Recognizing a helix and a strand surface on a chestnut C2 domain protein

The site on this C2 domain-containing protein from Castanea mollissima posed a mixed chemical problem. A helical stretch rich in methionine, valine and isoleucine lay beside strands and loops bearing aromatic rings, charges and exposed backbone, and a helical minibinder of 75 residues had to complement both surfaces. All structures and outcomes described here were computed, and none was tested in the laboratory.

Target sequence: MACDYKTLEVEIESAKGLPYVNHFKRMKSYAVVYIWDIKNNLRSNRETSSVYKVDGSNPTWNYKVKYHIDFVSAKQNHYALVVKLKSCRKTHGLPDKSIGEVRVLISELLEGSDNAAEDTIRVTKNVQTSPEKFEGELAFSYNFGKPIADPLTEVNIAKKKIYKDVAWKMGKVMTAIVL

Starting binder sequence: MTPEEGQELARKIVRYAIGLEIAHDILARLAEDDELLERVVRRAVERVRRTVKNPKRRERALIREIFAVYAEEVR

The binder's first helix ran from the target's helical stretch to its strands, while the other three helices gathered around the helical stretch. Each mutant was made from the current lead, the best design up to that point, and its swaps were carried forward only if it improved on that lead.

The first mutant combined Arg11 to Glu with Ile22 to Val, and the predicted effect was neutral. Either residue at position 11 only grazed target Ala167, and valine lay against target Ser44 as isoleucine had. Binder Gln7 lost its contacts with target Trp168 and Gly171, at no evident net cost.

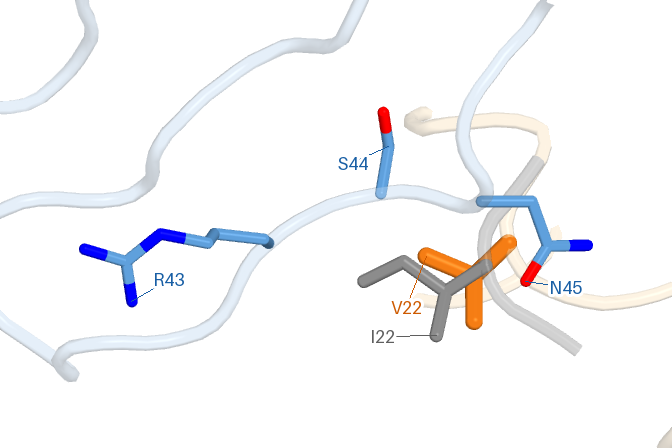
Ile22 to Val near target Arg43, Ser44 and Asn45, with the old side chain gray, the new one orange and target residues blue. Each close-up shows one of several predicted models, with close polar atoms joined by dashes; some don't hold up in repeat predictions, and the text doesn't count them.

Leu37 to Ile together with Arg42 to Leu left the modelled stability about the same. Both kept their target partners, Lys169 and Ile177, and added Met170 and Val173 respectively, but the extra nonpolar contact brought no clear advantage.

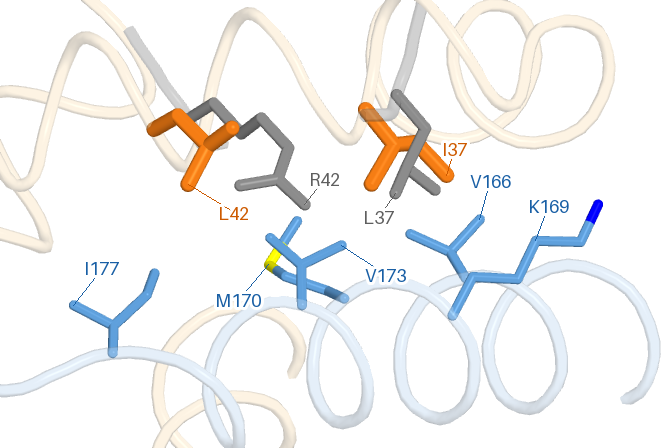
Leu37 to Ile and Arg42 to Leu beside target Lys169, Met170, Val173 and Ile177.

Ile22 to Gln also made little predicted difference. Glutamine rested on target Ser44 as isoleucine and valine had, suggesting that this contact tolerated polar and nonpolar side chains alike.

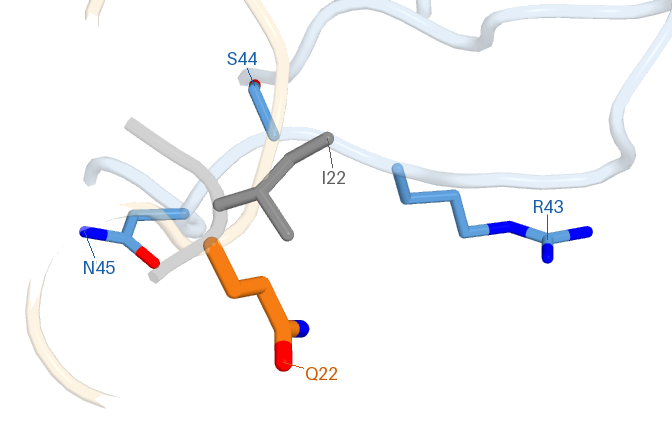
Ile22 to Gln near target Arg43, Ser44 and Asn45.

His24 to Lys was predicted to stabilize the complex greatly, and the mutant became the current lead. In the loop after the first helix, histidine had touched target Lys159 and hydrogen-bonded to target Tyr163, whereas lysine merely brushed that tyrosine. These diminished contacts did not explain the gain.

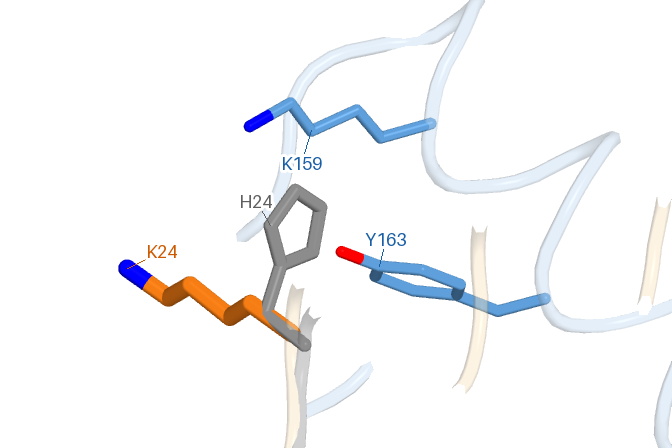
His24 to Lys beside target Lys159 and Tyr163.

Gly19 to Tyr made the binder far less likely to bind, by the model. Glycine, near the end of the first helix, had formed a main-chain hydrogen bond with target His68. The mutant could not be placed reliably, so crowding by the ring remained only a plausible cause.

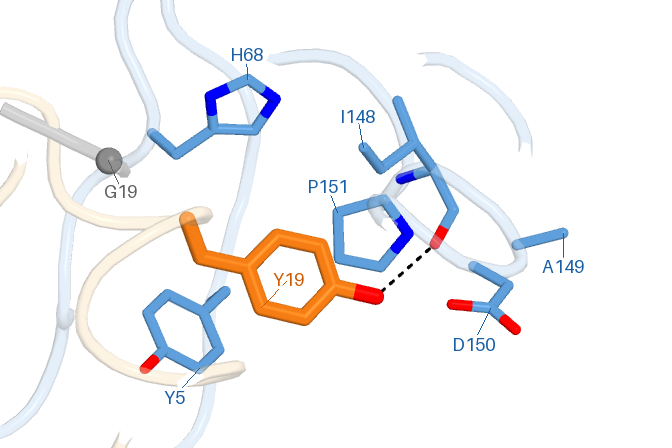
Gly19 to Tyr among target Tyr5, His68, Asp150 and Pro151.

For Glu21 to Pro, the predicted effect was strongly positive, and the swap was kept. Glutamate had leaned on target Tyr67 and bonded through its backbone to target Asn45. Proline gave up the tyrosine and paired with Asn45 backbone to backbone, while binder Tyr16 gained a hydrogen bond to target Asn40. Because proline restricts backbone rotation, it may have held the loop in a suitable shape.

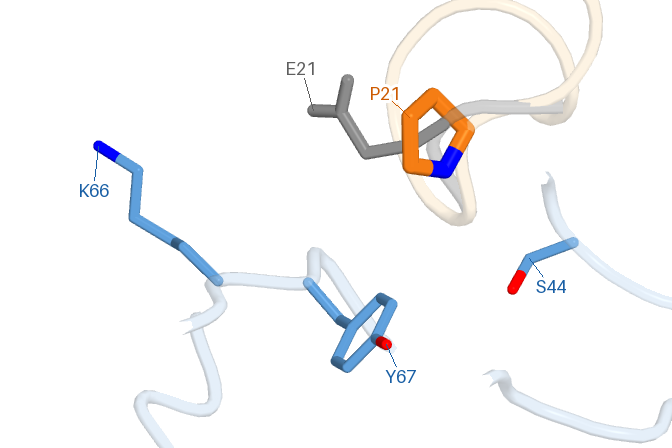
Glu21 to Pro near target Ser44, Lys66 and Tyr67.

Gln7 to Ile was predicted to destabilize the complex severely. Isoleucine, early in the first helix, still met target Trp168 and Gly171, but it lacked the amide that had bonded to the Trp168 backbone. That loss may have contributed, although the first mutant had shed the same bond harmlessly. Here binder Tyr16 also lost contacts with target Asp37 and Asn40.

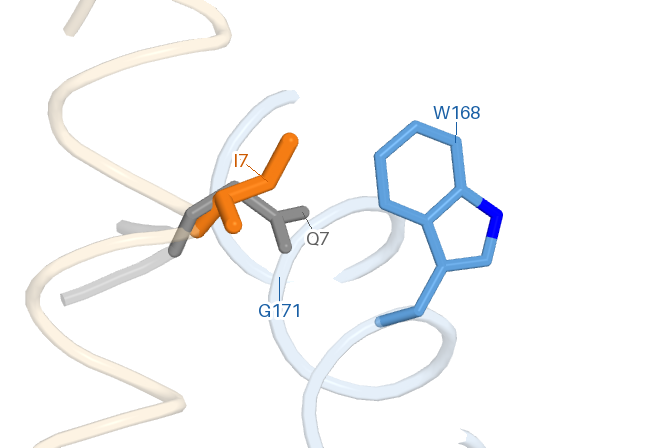
Gln7 to Ile beside target Trp168 and Gly171, with the old binder overlaid on the new pose.

Ile18 to Pro had a strongly negative predicted effect. Isoleucine had nestled among target Pro151, Leu152 and Tyr163, whereas proline, in a shifted pose, scarcely reached target Tyr5 and Pro151. Proline probably both removed nonpolar bulk and disturbed the first helix, since it cannot donate a backbone hydrogen bond.

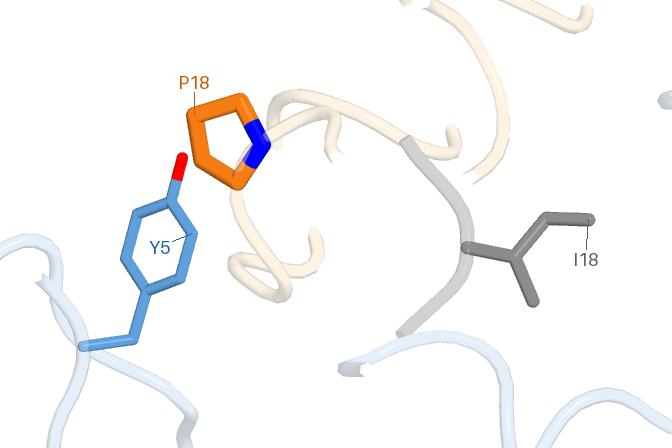
Ile18 to Pro near target Tyr5, with the old binder overlaid on the new pose.

With Tyr16 to Phe, the model found binding much less likely. This first-helix tyrosine had lain against target Asp37 and Leu42 and hydrogen-bonded to target Asp37 and Asn40. No trustworthy pose emerged for the mutant, but phenylalanine lacks only the hydroxyl, which suggested that a ring here needed its polar tip.

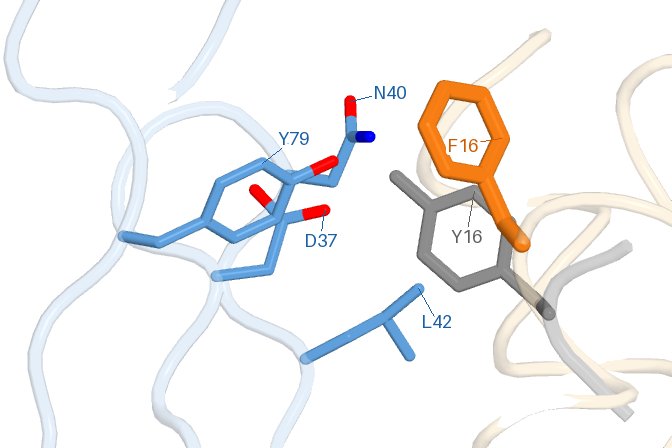
Tyr16 to Phe, overlaid on the earlier pose, with target Asp37, Asn40, Leu42 and Tyr79.

Tyr16 to Glu was about neutral in its predicted effect. The binder moved, and glutamate traded the old partners for a hydrogen bond to target Tyr5 and contact with target Pro151. A different polar arrangement apparently compensated, though tyrosine stayed in the current lead.

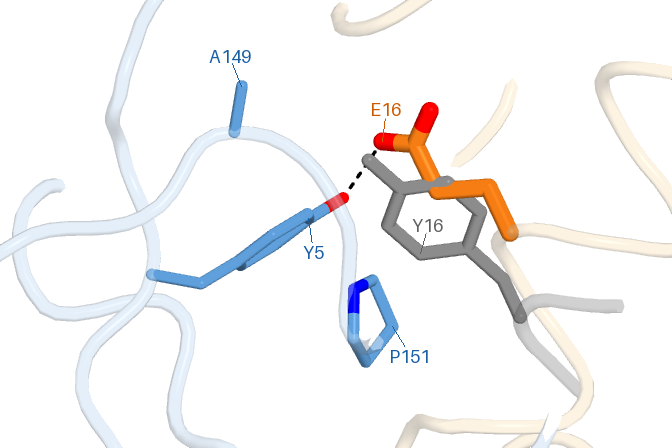
Tyr16 to Glu near target Tyr5, Ala149 and Pro151, with the old binder overlaid on the new pose.

Pairing Pro3 to Ala with Arg49 to Leu left the binder about as likely to bind, by the model. Alanine retained little of proline's contact with target Thr175, and leucine lost arginine's hydrogen bond to the backbone of target Val178. These peripheral interactions seemed dispensable.

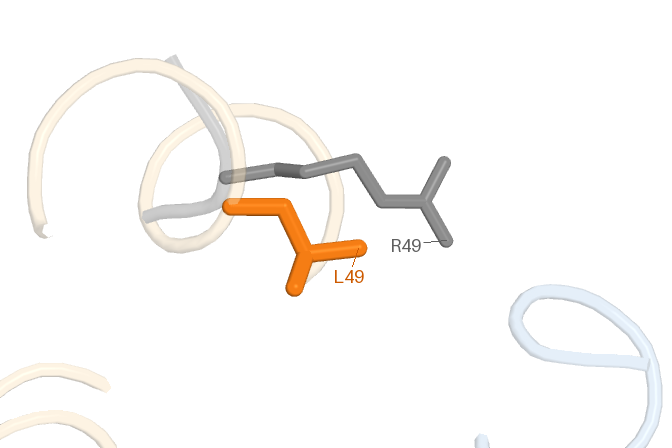
Arg49 to Leu, with the old binder overlaid on the new pose and no target residue near enough to draw.

Gly19 to Tyr, now made in the lead carrying Pro21, was predicted to destabilize the complex greatly. The pose shifted, and tyrosine hydrogen-bonded to the backbone of target Pro151, Glu154 and Val155. However, the main-chain bond to target His68 disappeared, as did the salt bridge from binder Arg15 to target Asp150. The new contacts evidently did not repay those displaced.

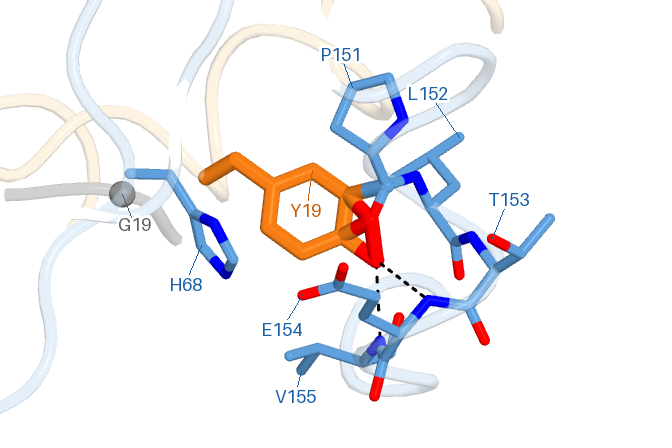
Gly19 to Tyr among target His68, Pro151, Glu154 and Val155.

Pro3 to Ala combined with Ala28 to Asp had a positive predicted effect, and both swaps entered the current lead. In the second helix, Ala28 had hardly reached target Tyr163. Aspartate lay against it, accepted a hydrogen bond from it and formed a salt bridge with target Lys159, while Ala3 again only skimmed target Thr175. The new polar pairing was the likelier source of the gain, but neither swap was tested alone.

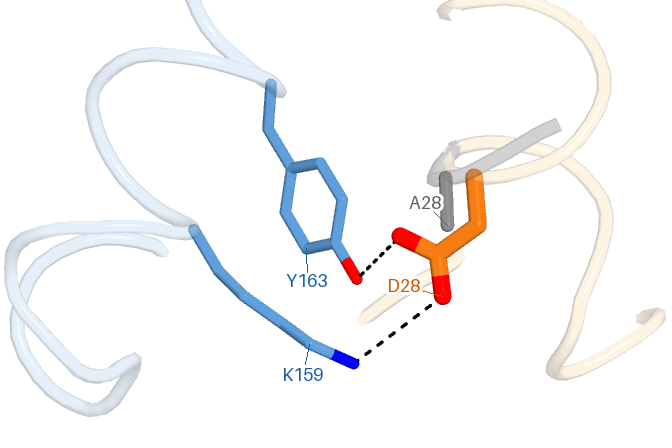
Ala28 to Asp beside target Lys159 and Tyr163.

Gly19 to Lys made binding far less likely in the model. A backbone hydrogen bond to target Tyr5 replaced the one to target His68, and binder Arg15 again lost its salt bridge. With tyrosine and lysine both faring poorly, the close approach to this strand appeared to depend on glycine's small size.

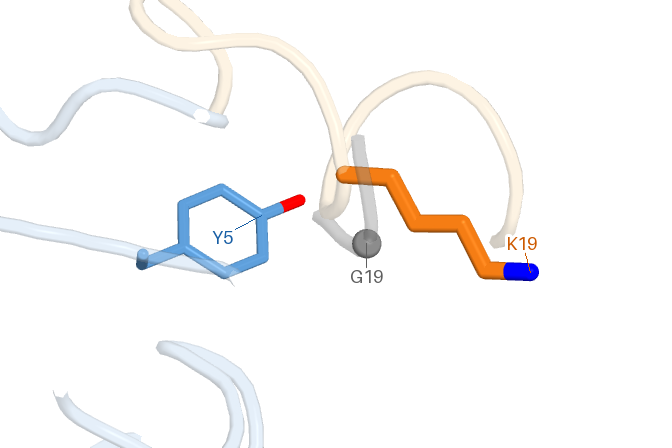
Gly19 to Lys near target Tyr5, with the old binder overlaid on the new pose.

For Ile22 to Gly with Ile66 to Leu, the predicted effect was strongly negative. Position 22 exchanged contact with target Leu42 for a backbone bond to target Asn45, and position 66, in the fourth helix, nearly let go of target Met174. A looser loop, poorer nonpolar fit or both could have been responsible.

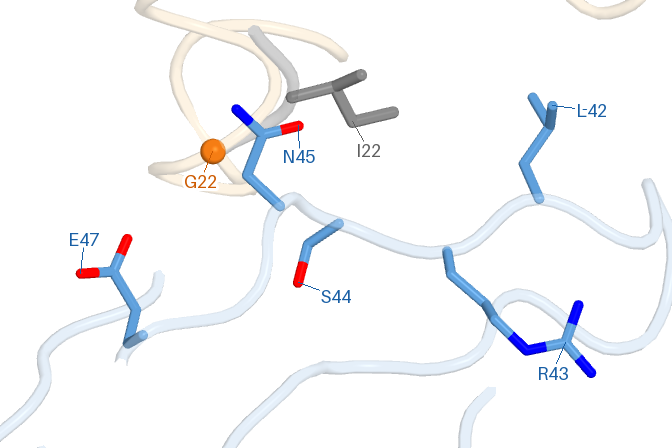
Ile22 to Gly near target Leu42, Ser44, Asn45 and Glu47.

Val41 to Thr was predicted to destabilize the complex. This third-helix position touched target Met170, Val173 and Met174 both before and after. Threonine resembles valine in shape but replaces a methyl with a hydroxyl, so the likely cost was burying a polar group among nonpolar neighbors.

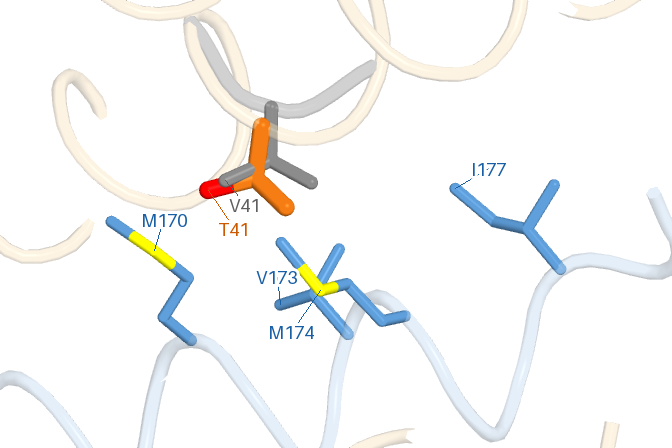
Val41 to Thr against target Met170, Val173, Met174 and Ile177.

Ile18 to Ala left the binder less likely to bind, by the model. Isoleucine had filled the space between target Pro151, Leu152, Val155 and Tyr163, where alanine made only glancing contact. The penalty was milder than proline's had been, consistent with losing bulk while preserving the helix.

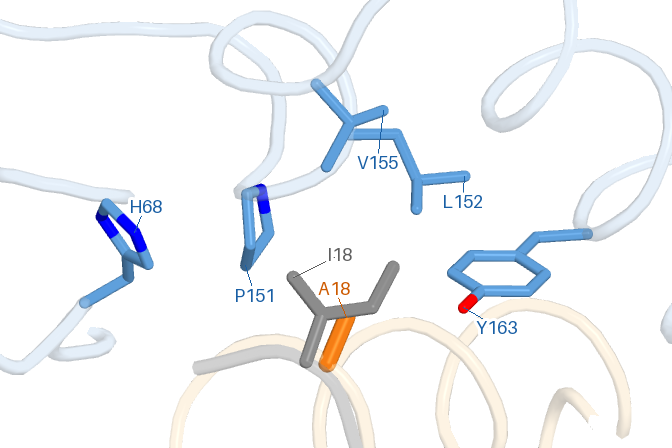
Ile18 to Ala among target Pro151, Leu152, Val155 and Tyr163.

Gln7 to Asn together with Tyr16 to Asn was predicted to destabilize the complex severely. In a shifted pose, the shorter Asn7 no longer bonded to target Trp168. Asn16 lost tyrosine's hydrogen bonds to target Asp37, Asn40 and Tyr79, and only brushed target Met1 and Cys3. Both side chains may have lacked reach, but their effects could not be separated.

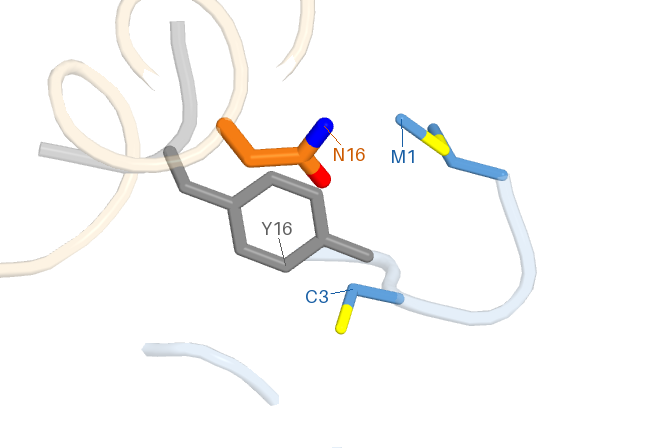
Tyr16 to Asn near target Met1 and Cys3, with the old binder overlaid on the new pose.

The best design overall carried Pro3 to Ala, Glu21 to Pro, His24 to Lys and Ala28 to Asp. By the model, it was far more likely to bind than the starting binder, and its interface was predicted with confidence.

Final binder sequence: MTAEEGQELARKIVRYAIGLPIAKDILDRLAEDDELLERVVRRAVERVRRTVKNPKRRERALIREIFAVYAEEVR

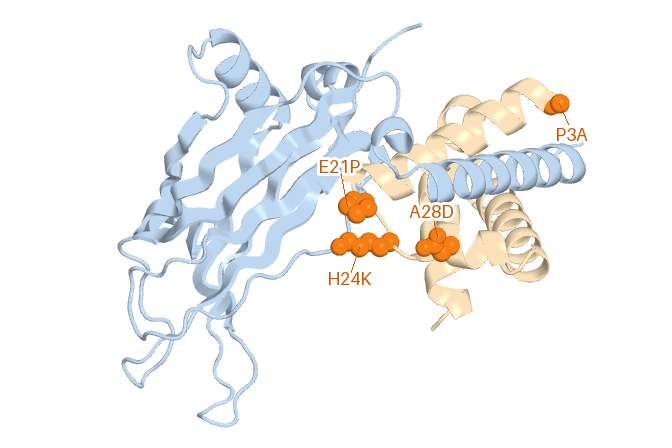
The final complex, with the target pale blue, the binder pale orange and side chains that differ from the start as orange spheres.

Along the target's helical stretch, the predictions favored nonpolar binder side chains: Val41 against the methionines, and a bulky Ile18 between target Leu152 and Tyr163. At binder position 7, they preferred glutamine, which could reach the target backbone. Toward the strands, they favored binder Gly19 beside target His68 and a hydrogen-bonding side chain at position 16, either tyrosine or, in another pose, glutamate. The binder's following loop and helix did best with Pro21, with Lys24, which in the final model paired with target Glu47, and probably with an acidic residue at 28 facing target Lys159 and Tyr163. Binder position 22 accepted isoleucine, valine or glutamine. The changes to avoid, by these predictions, were a large side chain at 19, proline or alanine at 18, phenylalanine at 16, isoleucine at 7 and a hydroxyl at 41.